# Exploring a minibinder interface with an SRPBCC domain-containing protein

The target was an SRPBCC domain-containing protein from Actinomycetes.

Target sequence: MAGRYELALASEAATVTAELLLPGVPPGRALAAFTDPEIVRSWWTAELTVHLVPGGEYLARFPALGQTMIGVVEQYEPGRLLAFTWGWSHQPEAAGRYGVTVSAEPAASGEGPGTRLEVVHAPRAGAEIAPDDPAPGEHLAGWEHFLPRMAASLTAC

Starting binder sequence: SKEMEALIKEFNKLAKKILEAVKELHKEVNASGDPEFTKQFDTLLLQMHVIAETVPESPEEAKNQIAQGEELLAKVKALLAKVKRALYG

All structures and binding changes here came from a model's predictions of each variant's interface, not from measurements.

## The second helix and the following loop

We began with L46K+V55M. The binder's L46 packed against the target's F62, L65 and F146, while V55 touched target A94 and hydrogen-bonded through its backbone to Q91. Predicted binding was far weaker, and no reliable pose emerged. Burying a charge in that greasy patch was probably costly, though methionine may have contributed.

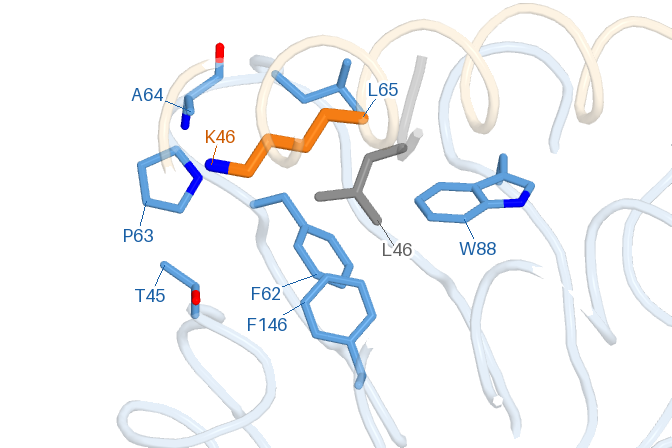
L46K laid onto the earlier pose near target F62, L65 and F146, with the old side chain gray, the new one orange and target residues blue. Here and below, any dashes link polar atoms that lie close in one sampled model; only those that persist from model to model count as bonds in the text.

Returning to the start, we tried H49Y+V55N. The binder's H49 lay against target W88 and hydrogen-bonded to both the side chain and backbone of E138; V55 leaned on target A94. The modelled interface deteriorated sharply. Tyrosine reached target H139 and G142, bonding to the latter's backbone, but lost the bonds to E138. Asparagine kept the Q91 bond and let go of A94. Either loss could have mattered.

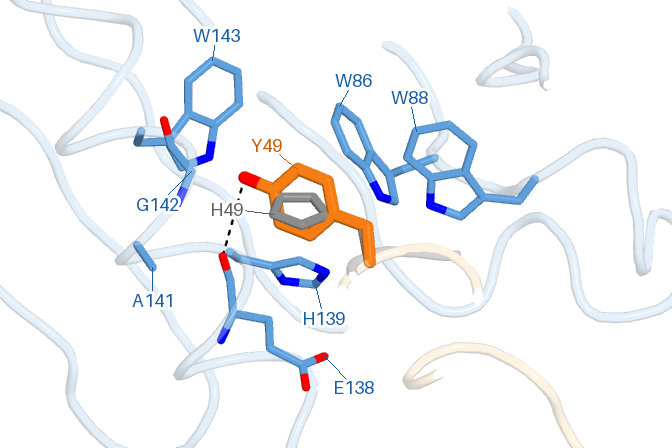
H49Y among target W88, E138, H139 and G142.

Next came D42N+E57R. The binder's D42 formed a salt bridge with target R149, hydrogen-bonded to H145 and touched F146, while E57 sat near the like-charged target E93. The pair was expected to reduce affinity greatly, and the placement became uncertain. Losing the salt bridge may have outweighed any relief of repulsion.

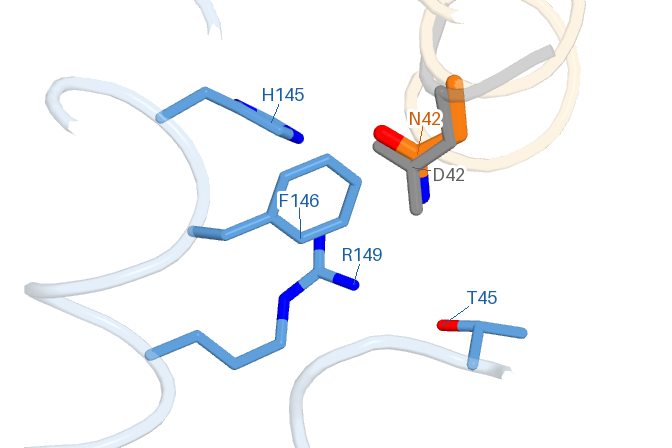
D42N overlaid on the earlier pose, beside target H145, F146 and R149.

## Along the first helix

L19K changed a lone binder leucine that rested on target G137. This mutant was a much poorer predicted binder, with no dependable pose. Glycine leaves a helix's backbone exposed, and a compact nonpolar side chain probably covered it better than a flexible, charged one.

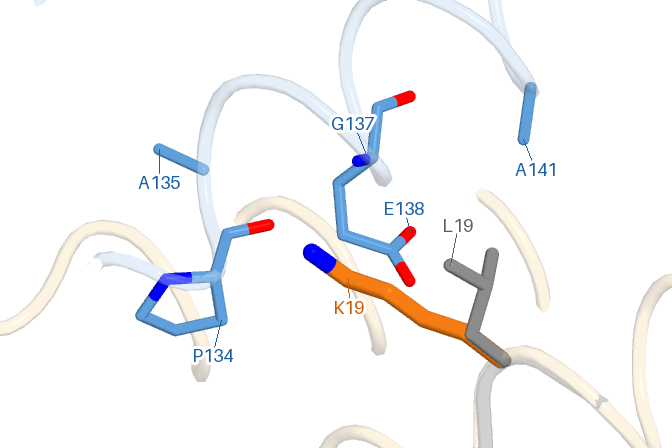
L19K superimposed on the earlier pose, near target G137 and E138.

L19H+T54S changed the same leucine, along with a binder loop threonine that hydrogen-bonded to target H90. Predicted binding fell far below the start, and the model could not place the binder confidently. Histidine may have been too polar for the G137 surface, but serine's share was unknown.

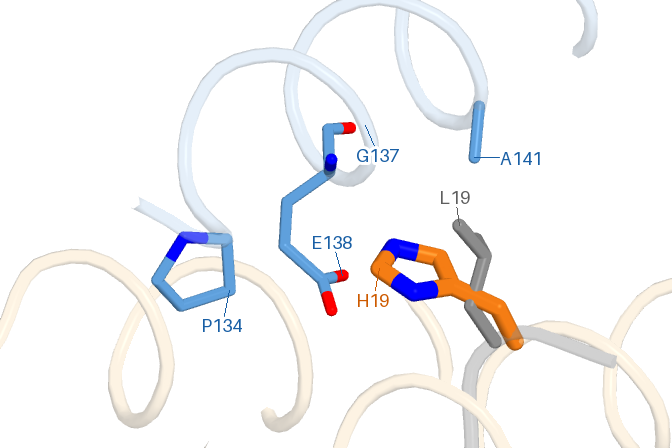
L19H near target P134, G137, E138 and A141.

In H26Q+V50N, the binder's H26 had packed on and hydrogen-bonded to target H145. V50 had nestled among target L65, Q67, W88 and H90, its backbone bonding to H90. These mutations were expected to hurt badly, and left the pose unresolved. Removing a ring from one site and putting a polar amide into the other could both have spoiled the packing.

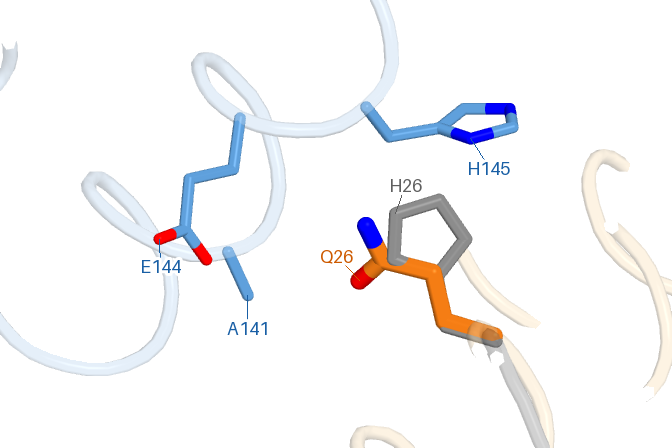
H26Q on the earlier pose, next to target E144 and H145.

N12R replaced a binder asparagine that touched and hydrogen-bonded to target D132. The modelled interface improved, making this the running best. Arginine formed a salt bridge with D132 and also reached target P134. Its length and positive charge seemed well suited to this acidic loop.

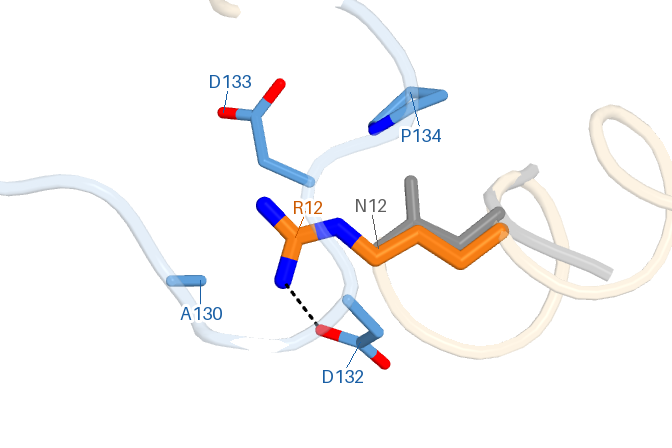
N12R beside target D132 and P134.

## Across both helices and the loop

With R12 in place, M48Y altered a second-helix methionine lying against target E138. Predicted binding was essentially unchanged, so methionine stayed. Tyrosine kept that contact while others shifted. Binder H26 reached target E144 and binder H49 gained a bond to E138, but binder E53 approached that same negative charge. Binder A15, D42 and Q47 lost their packing on target P134, F146 and L65, respectively. The gains and losses may have cancelled.

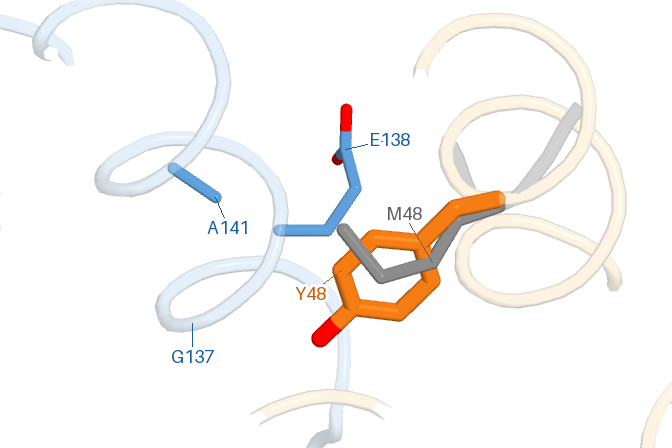
M48Y near target G137, E138 and A141.

Then came Q47R+T54F, at a binder glutamine touching target L65 and the threonine bonded to target H90. Together they were expected to enhance affinity, and both entered the running best. Arginine still lay on L65, while phenylalanine traded the hydrogen bond for packing on target Q91. A broad ring may have covered this loop better, though neither mutation was tested alone.

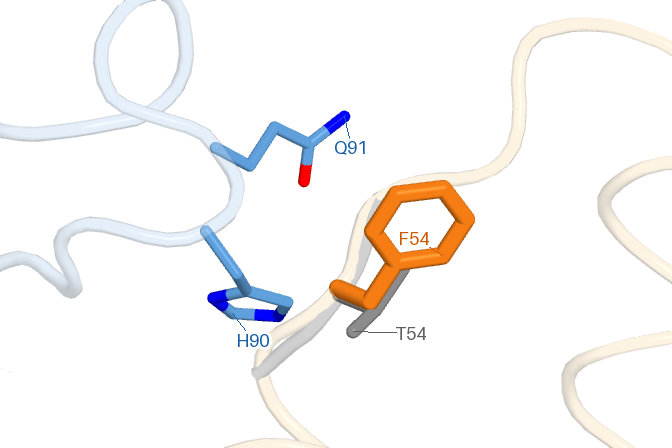
T54F beside target H90 and Q91.

R12G+R47K changed the binder arginines resting on target D132 and L65. The result was a far poorer predicted binder that found no convincing pose. Glycine removed the side chain that met D132 and could have loosened the helix. Lysine preserved the charge, but its effect could not be separated out.

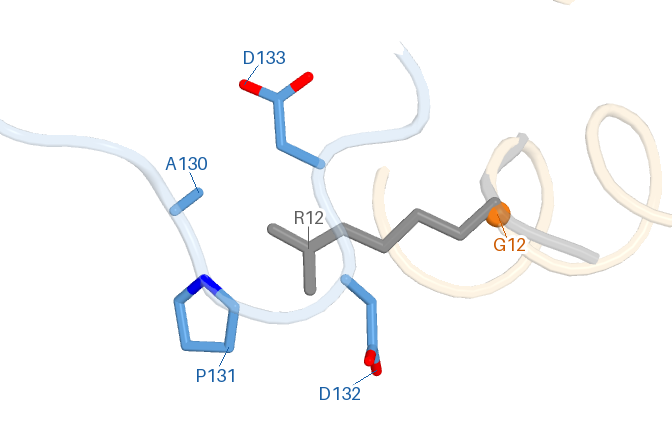
R12G laid over the earlier pose, near target A130, P131 and D132.

F41W enlarged the binder's second-helix ring that packed against target H145. This mutation was expected to reduce affinity severely. Without a trustworthy pose, the cause was unclear, but tryptophan may have been too bulky for a site shared with binder H26, D42 and L45.

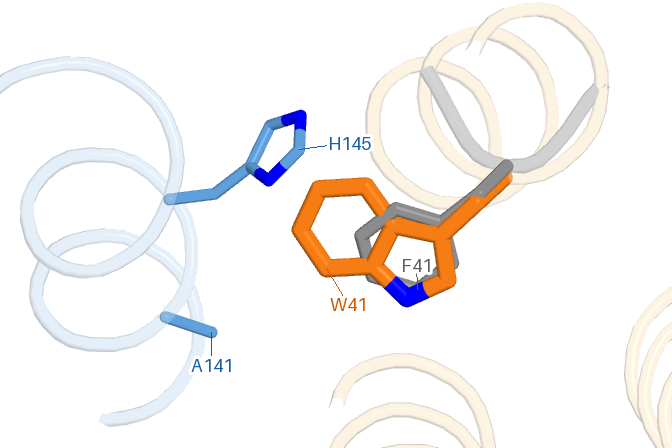
F41W placed on the earlier pose, by target A141 and H145.

R12N+T43V restored the binder's original asparagine opposite target D132 and replaced a threonine that only grazed target A64 and L65. Predicted binding was much weaker, with no settled pose. Giving up arginine plausibly cost something, yet the starting design had docked with asparagine, so that alone did not explain the size of the drop.

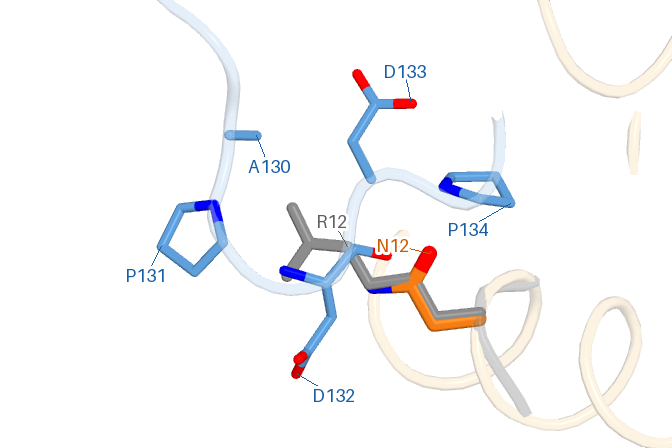
R12N overlaid on the earlier pose, near target D132 and P134.

T43F+H49Y revisited that peripheral threonine and binder H49, which now touched target W88, E138 and H139 and bonded to the E138 backbone. The modelled interface was about as good as the running best, and neither mutation was kept. Phenylalanine packed on target A64 and L65, while tyrosine added G142 but lost the hydrogen bond, perhaps an even trade. Tyrosine was thus tolerable here, suggesting that V55N or the different background contributed to the earlier H49Y+V55N result.

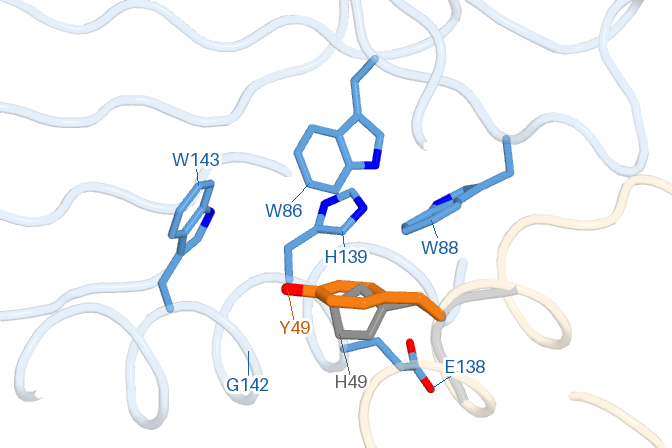
H49Y surrounded by target W88, E138, H139 and G142.

L19Y+R47M replaced the binder's leucine over target G137 and its arginine on target L65. The pair was expected to hurt greatly, and yielded no reliable placement. Methionine might have been responsible, but lysine, histidine and tyrosine at position 19 had now all accompanied steep declines, suggesting a need for leucine's compact, nonpolar shape.

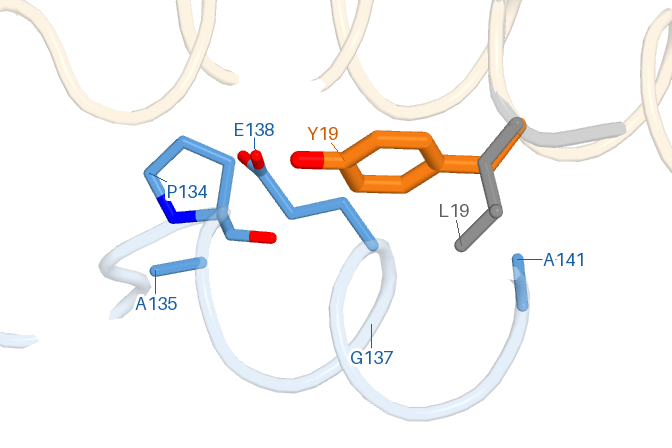
L19Y superimposed on the earlier pose, near target G137, E138 and A141.

F11A+T43V changed two marginal binder contacts: F11 brushed target P134, and T43 skimmed target A64 and L65. Predicted binding was stronger, and both mutations were kept. Alanine made no consistent target contact and valine remained peripheral, so the contacts did not explain the gain. Valine was evidently acceptable in this setting, with R12 present.

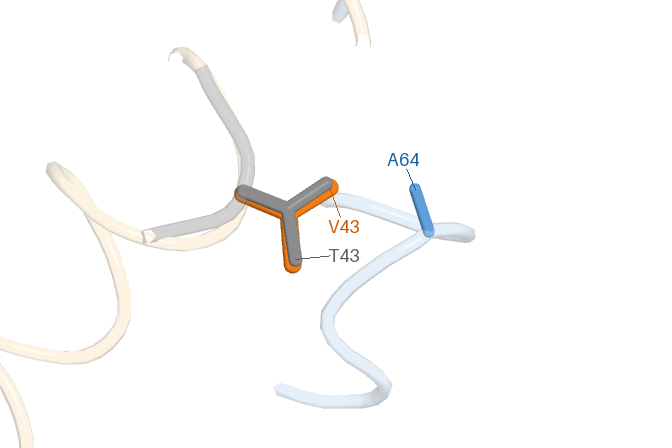
T43V near target A64.

## The whole interface

The overall best carried F11A+N12R+T43V+Q47R+T54F. It was a far better predicted binder than the start, with a confidently modelled interface.

Final binder sequence: SKEMEALIKEARKLAKKILEAVKELHKEVNASGDPEFTKQFDVLLLRMHVIAEFVPESPEEAKNQIAQGEELLAKVKALLAKVKRALYG

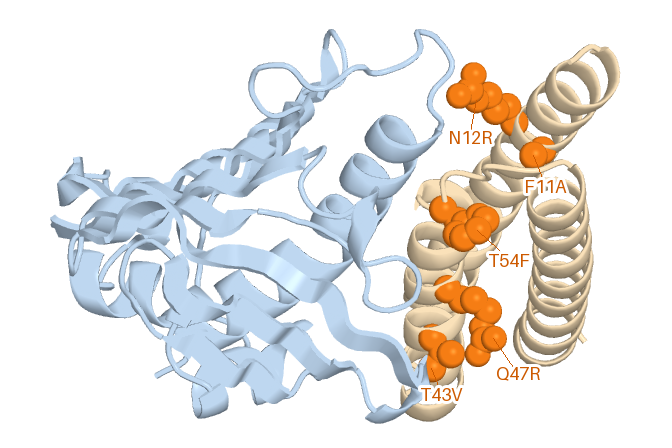
The final complex, with the target pale blue, the binder pale orange and side chains that differ from the start as orange spheres.

For this target, the predictions favored a largely nonpolar core: binder L46 against target F62, L65 and F146, binder V50 against W88 and H90, and binder L45 along the helix bearing H145. Single mutations gave the clearest guidance, favoring leucine over lysine at binder position 19, phenylalanine over tryptophan at 41, and arginine over asparagine at 12.

Around that core, the favored design paired opposite charges, binder R12 with target D132 and binder D42 with target R149. It also retained hydrogen bonds from binder H26 to target H145, H49 to the E138 backbone, and E53 to W86, W88 and H139, although E53 was never varied. Binder R47 and F54 were favored as a pair, and V55 kept the loop's backbone bond to target Q91. Positions 43, 48 and 49 could accept aromatic replacements, without a predicted gain.

The predictions argued against charge at binder position 19 and extra bulk at 41. Less certainly, because the mutations came in pairs, they argued against polar residues at 46, 50 and 55, larger or polar rings at 19, neutralizing D42 and shortening R12.